# Nanobody substitutions against UPF0102 protein Pan189_17250

The target is UPF0102 protein Pan189_17250 from Planctomycetota: MLRGLVNRVFGNRGERAAARFLKARGLRIIARQYRSQLGEVDLIADDHGTIAFVEVKARRSWDKGHPAEAVTAAKRRQLTRIAISYLKQRNWLDRPSRFDVISVTWPEGAKRPQIDYYPNAFEPTGIDGMYS

The starting nanobody and first baseline, numbered sequentially along its chain: QVQLVESGGALVQPGGSLRLSCAASGFTFKISTMRWYRQAPGKEREWVAGIDIILDKISYEDSVEGRFTISRDDARNTVYLQMNSLKPEDTAVYYCAARPYIRPAGSPDYWGQGTQVTVSS

Here is the predicted structure of the unmutated complex.
């Protein structure tokens, strides 16, 4: 219970840090915690006409593994479905778009997180049947 | 790596038929648009037909509508162009092209190397 609450607050701090990082790099945040019937996207940003769908991985220093490898095949399929639905609803299918990963890590005792940004971190993946 | 490979081009008499294939590998075919283009000698490359999976839409250039039919086989990641009632003006190198729905800015479309169709007596 307490660990679950701490992880939620930690995840929200991670998302806020990622949003500030992206803004500092000139991206405009379009949506935070975008929710749909297909699932959730942590951040959606406009990078000078390109729509970035951003997965935020908030980690403590004791977490192991490469952040891009932590986005499972199932998650990649889910994000692909959400992204296509999002773009279709706005008539933006012809705009460039990509999937980004941001890793936000708090080293033990640190006030500021370490941010690793992986633009275009993975390709869209297959969807069973035709998406409507 | 993404590859598109056309096949099925041949020499055929006017009024004949051919079926072209475009086999895709290295990406998920189902989340792209697929288009056929052709380029006759001395002319600009022109769009012939296209299939948009998301919009559930097939479209044709006016001069081929009614004669050409685009279709797909998702299990084989292949798009076909059935060409009937062929005319000498259909003589060209035929190319397929793919555009994933999600692609970074500045990414070029993917192109095959082409297959030659010649319609003559």
């Amino acid at each position: 219970m307490l660990r679950g609450l701490v992880n939620r607050v930690f995840g929200n701090r991670g998302e806020r840090a990622a949003a500030r990082f992206l803004k500092a790099r000139g991206l405009r945040i379009i949506a935070r915690q975008y929710r749909s019937q297909l699932g959730e996207v942590d951040l959606i940003a406009d990078d000078h006409g390109t729509i970035a769908f951003v997965e935020v991985k908030a980690r403590r220093s004791w977490d192991k593994g490469h952040p891009a490898e932590a986005v499972t095949a199932a998650k990649r399929r889910q994000l692909t479905r959400i992204a296509i639905s999002y773009l279709k609803q706005r008539n933006w299918l012809d705009r460039p778009s990509r999937f980004d990963v941001i890793s936000v890590t708090w080293p033990e005792g640190a006030k500021r997180p370490q941010i690793d940004y992986y633009p275009n971190a993975f390709e869209p993946t297959g969807i069973d049947g035709m998406y409507s | 790596q993404v590859q598109l490979v056309e096949s099925g081009g041949a020499l055929v008499q006017p009024g004949g038929s051919l079926r072209l294939s475009c086999a895709a590998s290295g990406f998920t075919f189902k989340i792209s648009t697929m288009r056929w283009y052709r380029q006759a000698p001395g002319k600009e490359r022109e769009w012939v037909a296209g299939i948009d999976i998301i919009l559930d839409k097939i479209s044709y250039e006016d001069s081929v509508e009614g004669r050409f039919t685009i279709s797909r086989d998702d299990a084989r990641n292949t798009v076909y162009l059935q060409m009937n009632s062929l005319k000498p003006e259909d003589t060209a190198v035929y190319y397929c092209a793919a555009r994933p729905y999600i692609r970074p800015a500045g990414s070029p479309d993917y192109w095959g190397q082409g297959t030659q169709v010649t319609v003559s007596s």

All structures and outcomes here are computed predictions, and none has been tested experimentally.

## Trial 1: Ile102Leu

Binder Ile102, in CDR3, rests against target Ser97, Phe99 and Pro124. With leucine here, the nanobody is expected to be a stronger binder and becomes the baseline. The pose shifts, and Leu102 trades Ser97 for Ala83 and Ile84 on a target helix. Its different branching may suit this hydrophobic patch in the shifted pose.

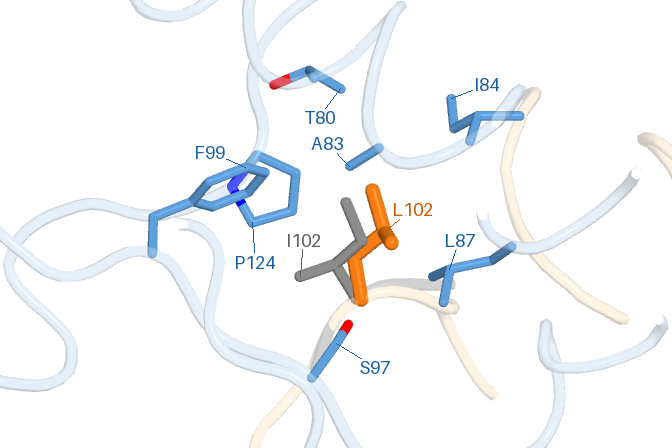
Ile102Leu near target Ala83, Ile84, Phe99 and Pro124, with the old side chain gray, the new one orange and target residues blue. Dashes in these pictures mark polar contacts in a single prediction; the text goes by what most predictions agree on, which may be fewer bonds.

## Trial 2: Thr28Leu + Leu55Arg

Thr28 in CDR1 grazes the target loop from Pro124 to Ile127, while Leu55 in CDR2 lies against target Lys88 and Leu93. The pair is expected to give a stronger binder, and both are carried forward. Leu28 settles onto target Pro124 and Thr125. Arg55 keeps Leu93 and adds a salt bridge to target Asp94, although binder Ile54 leaves target Ile84. Either the loop contact or the charge pair could explain the gain.

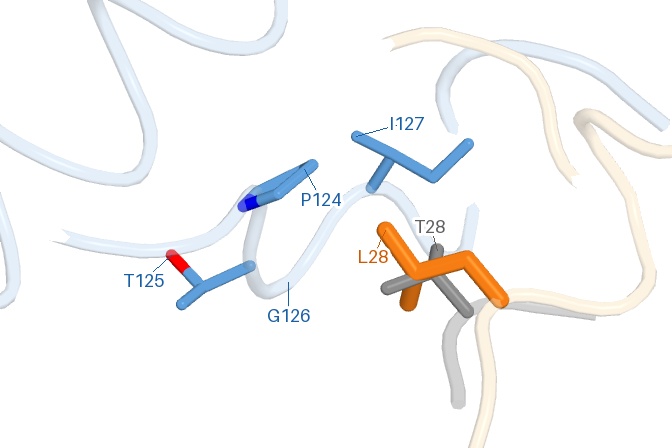
Thr28Leu beside target Pro124, Thr125, Gly126 and Ile127.

## Trial 3: Ile31Phe

Ile31 in CDR1 touches target Ile84 and Ile127. Predicted binding is about the same with phenylalanine, so the baseline stands. The ring meets target Thr80 and Ile84, while binder Tyr101 exchanges target Asp94 for Ile84. The site seems to accept a larger hydrophobic group without rewarding it.

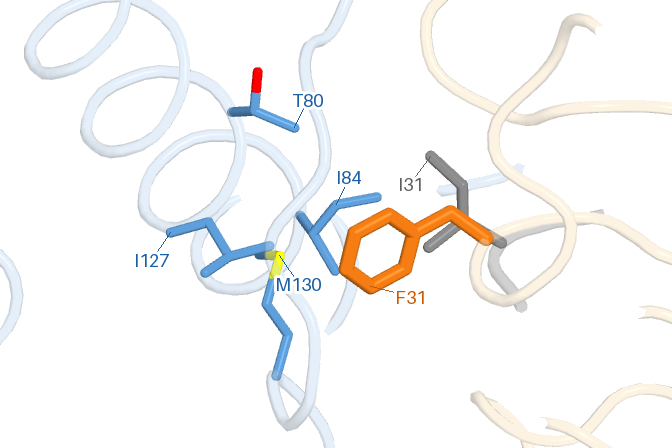
Ile31Phe with target Thr80, Ile84, Ile127 and Met130.

## Trial 4: Leu28Ile

Binder Leu28 sits on target Pro124 and Thr125. The isoleucine variant is expected to be a comparable binder and is not kept. Ile28 retains both contacts and adds target Gly126, suggesting that branching matters little here.

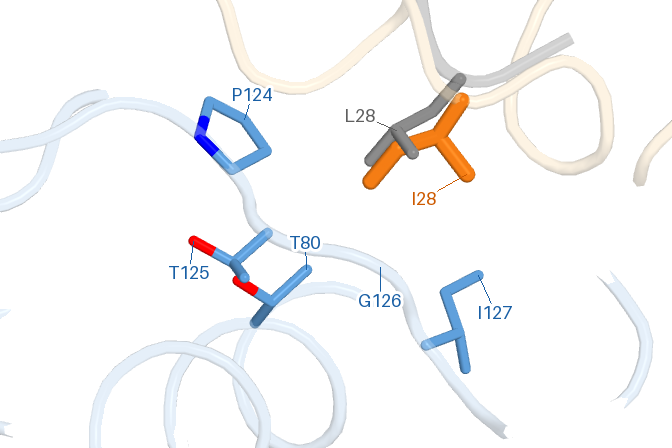
Leu28Ile along target Pro124 to Ile127.

## Trial 5: Lys30Gly + Leu102Ile + Tyr110Arg

Lys30 in CDR1 brushes the target's C-terminal tail. In CDR3, Leu102 contacts target Ile84 and Pro124, and Tyr110 has no consistent partner. A stronger binder is expected, and all three substitutions enter the baseline.

In a shifted pose, Arg110 forms a salt bridge with target Glu123, Ile102 spans target Ala83, Ile84, Ser97, Arg98, Phe99 and Pro124, and Gly30 makes no lasting contact. Binder Leu28 leaves the target loop as Phe27 and Ile31 gain contacts there. The charge pair and broader packing are plausible causes, but their shares cannot be separated.

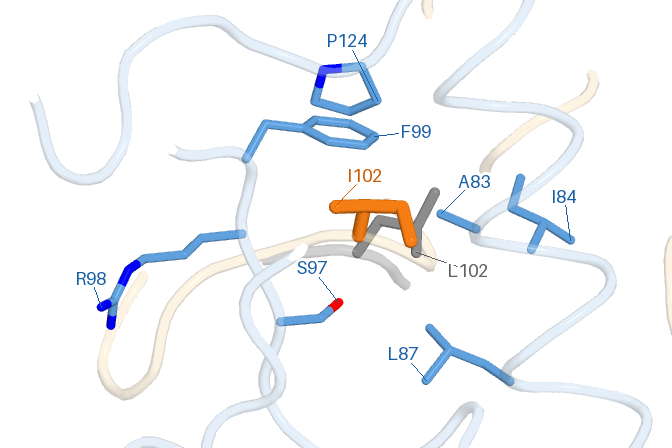
Leu102Ile among target Ala83, Ile84, Ser97, Phe99 and Pro124.

## Trial 6: Gly30Tyr + Tyr101Asp + Arg103Thr

Binder Gly30 has no regular partner, Tyr101 covers target Ile84 and Leu93, and Arg103 hydrogen-bonds backbone to backbone with target Ser97. This variant is expected to be a far weaker binder and is dropped. It cannot be placed reliably on the target. Putting a carboxylate against hydrophobic residues is one possible cause.

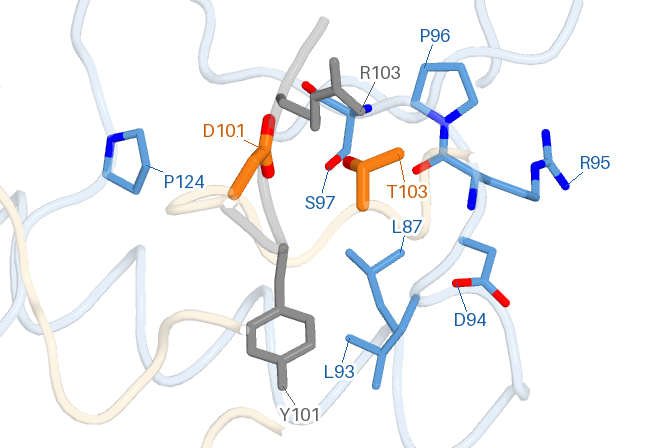
Tyr101Asp + Arg103Thr overlaid on the baseline pose, near target Leu93, Asp94 and Ser97.

## Trial 7: Pro104Asp

Pro104 in CDR3 only skims target Pro96, Ser97, Arg98 and Asn120. Aspartate is expected to make a much weaker binder, leaving the baseline unchanged. No trustworthy pose emerges. Such light contacts hardly explain the loss; proline's rigid ring may instead hold CDR3 in shape.

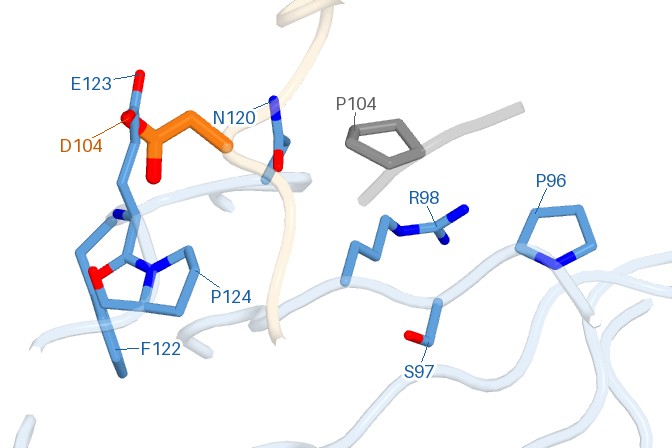
Pro104Asp overlaid on the baseline pose, near target Pro96, Arg98 and Asn120.

## Trial 8: Ile102Phe + Arg110Tyr

Binder Ile102 lies between the target's Ile84 helix and Phe99 strand, and Arg110 pairs with target Glu123. The expectation is a weaker binder, so neither change stays. Phe102 additionally reaches target Phe53 and Leu87, but the pose moves and Tyr110 finds no stable partner. The extra packing apparently fails to offset the lost salt bridge, or the ring itself displaces the binder.

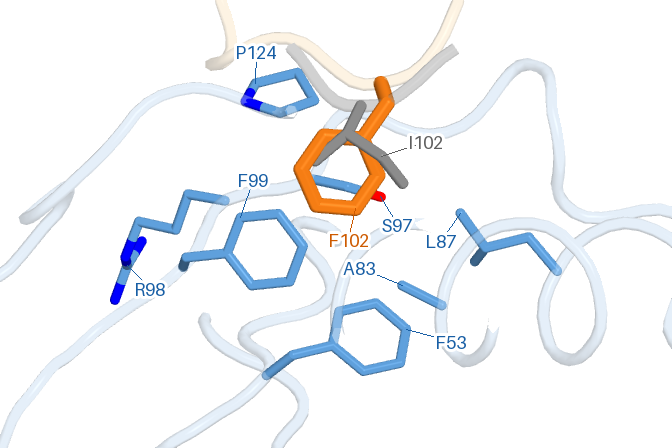
Ile102Phe with target Phe53, Leu87, Phe99 and Pro124.

## Trial 9: Ile31Leu + Ile53Leu + Ile102Leu

Binder Ile31 bridges target Thr80, Ile84 and Pro124 to Gly126, Ile53 in CDR2 has no persistent contact, and Ile102 spans helix and strand. With three leucines, the design is expected to be a weaker binder and is set aside. The pose shifts, Leu31 keeps only Ile84, Leu53 stays unengaged, and Leu102 loses target Ser97 and Arg98. Since Leu102 helps in trial 1, the cost may lie at position 31 or depend on the surrounding sequence.

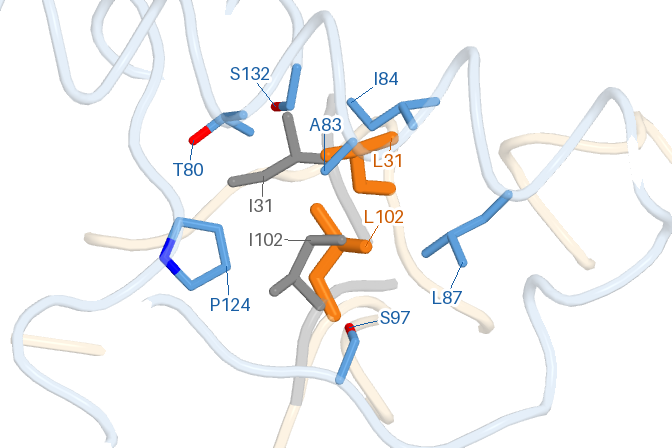
Ile31Leu + Ile102Leu near target Thr80, Ile84, Ser97 and Pro124.

## Trial 10: Arg103Lys

Binder Arg103 shares a main-chain hydrogen bond with target Ser97. Lysine leaves expected binding essentially unchanged, and the baseline keeps arginine. The bond persists, probably because it uses no side-chain atoms.

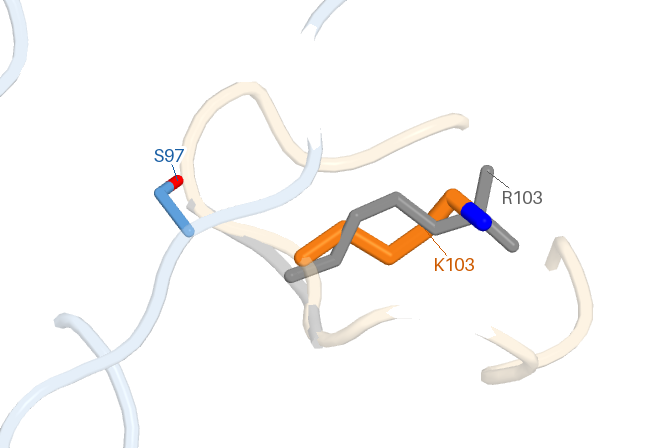
Arg103Lys beside target Ser97.

## Trial 11: Ile54Thr + Arg110Gly

Ile54 in CDR2 leans on target Ile84 and Lys88, with a backbone hydrogen bond to the latter, while Arg110 pairs with target Glu123. A far weaker binder is expected, and the pair is discarded. Thr54 retains only the hydrogen bond, the salt bridge disappears, and the pose shifts. Losing hydrophobic packing and a charge pair together probably accounts for the drop.

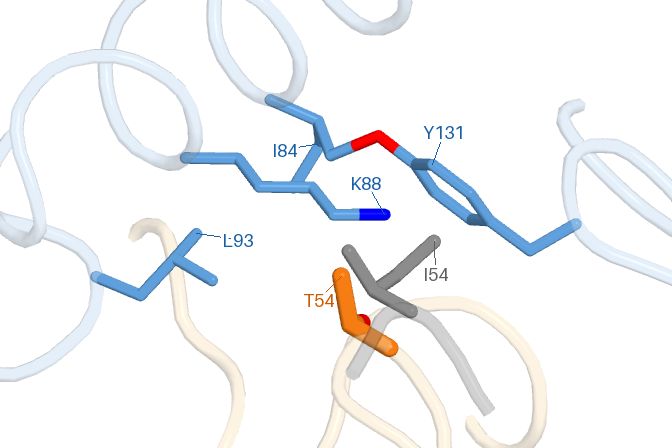
Ile54Thr with target Ile84, Lys88 and Leu93.

## Trial 12: Arg55Glu

Binder Arg55 touches target Leu93 and forms a salt bridge with Asp94. Reversing its charge is expected to yield a weaker binder, so arginine stays. Glu55 keeps Leu93 but loses the bridge, and likely repels Asp94. New hydrogen bonds from binder Arg103 to the backbone of both target residues seem insufficient to compensate.

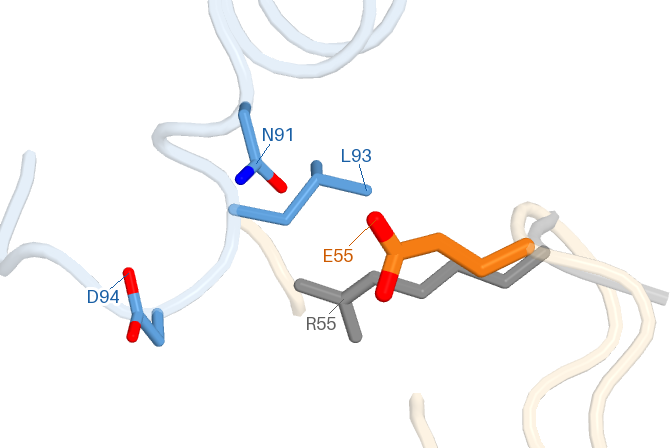
Arg55Glu near target Asn91, Leu93 and Asp94.

## Trial 13: Arg55Asn + Pro104His + Ala105Met

Binder Arg55 engages target Leu93 and Asp94, Pro104 lightly meets the region around target Ser97, and Ala105 rests on target Pro96. The combination is expected to be a much weaker binder and is not adopted. Its placement is too uncertain to read contacts from. Trials 7 and 12 make the loss of proline and arginine likely contributors, while methionine's effect is unresolved.

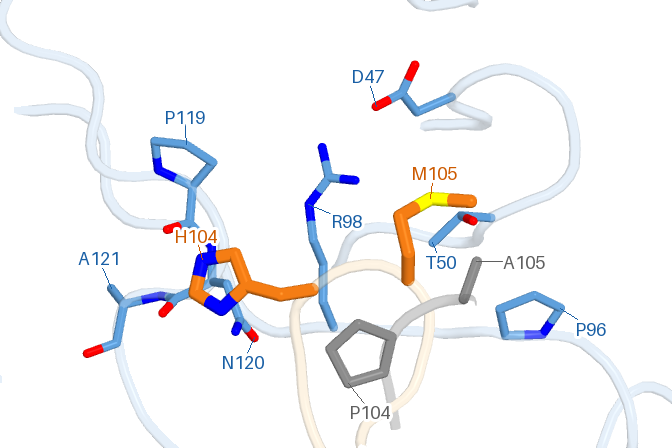
Pro104His + Ala105Met overlaid on the baseline pose, near target Thr50, Pro96, Arg98 and Asn120.

## Trial 14: Phe27Arg + Ile31Tyr + Ile102Thr

Phe27 in CDR1 covers target Pro124 and Thr125 and shares a backbone hydrogen bond with Gly126. Binder Ile31 and Ile102 both reach target Ile84 and Pro124, among others. The result is expected to be a far weaker binder, and the baseline holds. Arg27 merely grazes target Gly126 and Ile127, Tyr31 keeps Ile84 and Gly126, and Thr102 keeps Ala83 and Phe99. All three lose Pro124, suggesting that more polar groups suit this surface poorly.

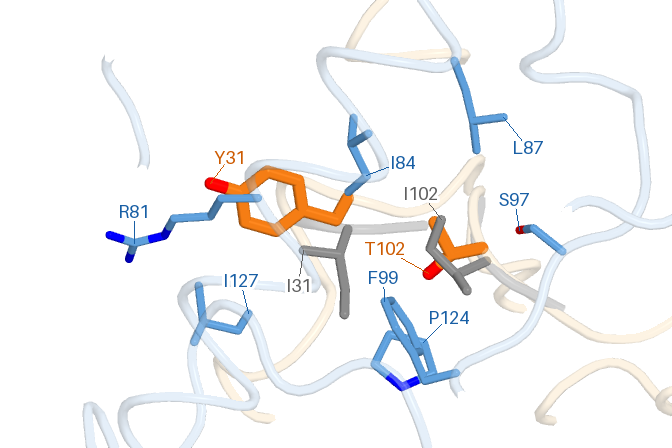
Ile31Tyr + Ile102Thr with target Ile84, Phe99 and Pro124.

## Trial 15: Phe29Glu + Arg103Tyr + Ala105Val

Phe29 in CDR1 just reaches target Tyr131, binder Arg103 bonds to target Ser97, and Ala105 meets target Pro96. Together the changes are expected to produce a much weaker binder, and none is retained. With no dependable pose, contacts offer no explanation. Glutamate might disturb the fold of CDR1, or valine might crowd Pro96.

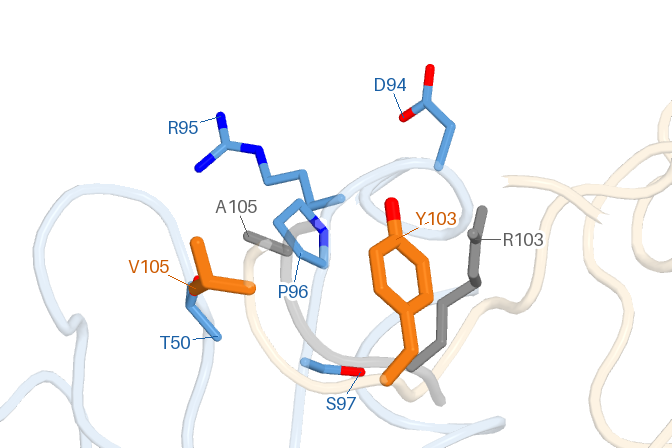
Arg103Tyr + Ala105Val near target Thr50, Pro96 and Ser97.

## Trial 16: Phe29Leu + Ile102Thr + Ala105Ser

Binder Phe29 brushes target Tyr131, Ile102 fills the patch between helix and strand, and Ala105 touches target Pro96. This design is expected to be a far weaker binder and is dropped. The pose shifts, Leu29 loses contact, Ser105 keeps Pro96, and Thr102 holds only target Ala83 and Phe99. The same reduced footprint appears in trial 14, which casts suspicion on the small, polar threonine without isolating it.

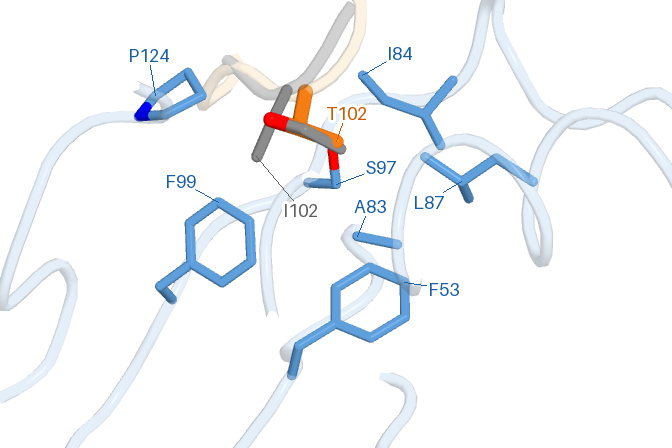
Ile102Thr among target Ala83, Ile84, Phe99 and Pro124.

## Trial 17: Arg55Glu + Arg99Phe

Binder Arg55 contacts target Leu93 and Asp94, whereas Arg99 in CDR3 has no regular target partner. A much weaker binder is expected, so the baseline remains. No reliable pose is found. The loss exceeds that of Arg55Glu alone, suggesting that binder Arg99 matters indirectly, perhaps by supporting CDR3.

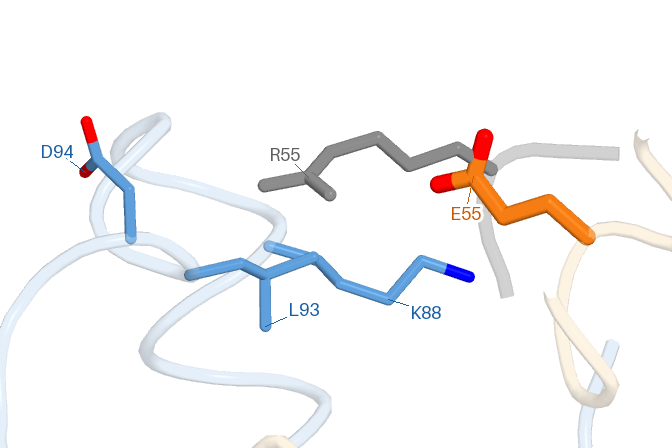
Arg55Glu with target Lys88, Leu93 and Asp94.

## What the predictions favor

The best design comes from trial 5 and is expected to be a far stronger binder than the start, with a confidently modelled interface. It carries Thr28Leu + Lys30Gly + Leu55Arg + Tyr110Arg, with position 102 back at isoleucine.

Final sequence: QVQLVESGGALVQPGGSLRLSCAASGFLFGISTMRWYRQAPGKEREWVAGIDIIRDKISYEDSVEGRFTISRDDARNTVYLQMNSLKPEDTAVYYCAARPYIRPAGSPDRWGQGTQVTVSS

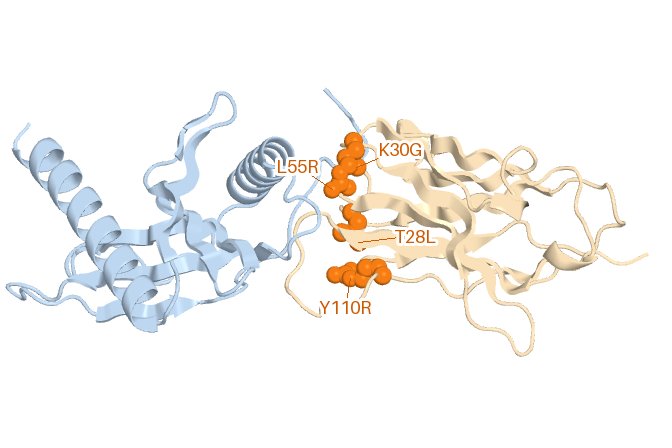
The final complex, with the target pale blue, the binder pale orange and side chains that differ from the start as orange spheres.

The predictions favor a hydrophobic center around target Ile84, Phe99 and Pro124. Binder position 102 suits a branched aliphatic residue, isoleucine or leucine depending on context. Nonpolar or aromatic side chains surround it at binder Phe27, Ile31, Ile54 and Tyr101, and the small Ala105 meets target Pro96.

Positive charges are favored at binder positions 55 and 110, opposite target Asp94 and Glu123, though only position 55 is tested alone. Binder position 103 bonds to target Ser97 through its backbone and accepts arginine or lysine.

The predictions argue against a negative charge at binder position 55 and, from combined substitutions, against polar residues in the center. They also favor keeping binder Pro104 and probably Arg99, even though these make little or no contact with the target.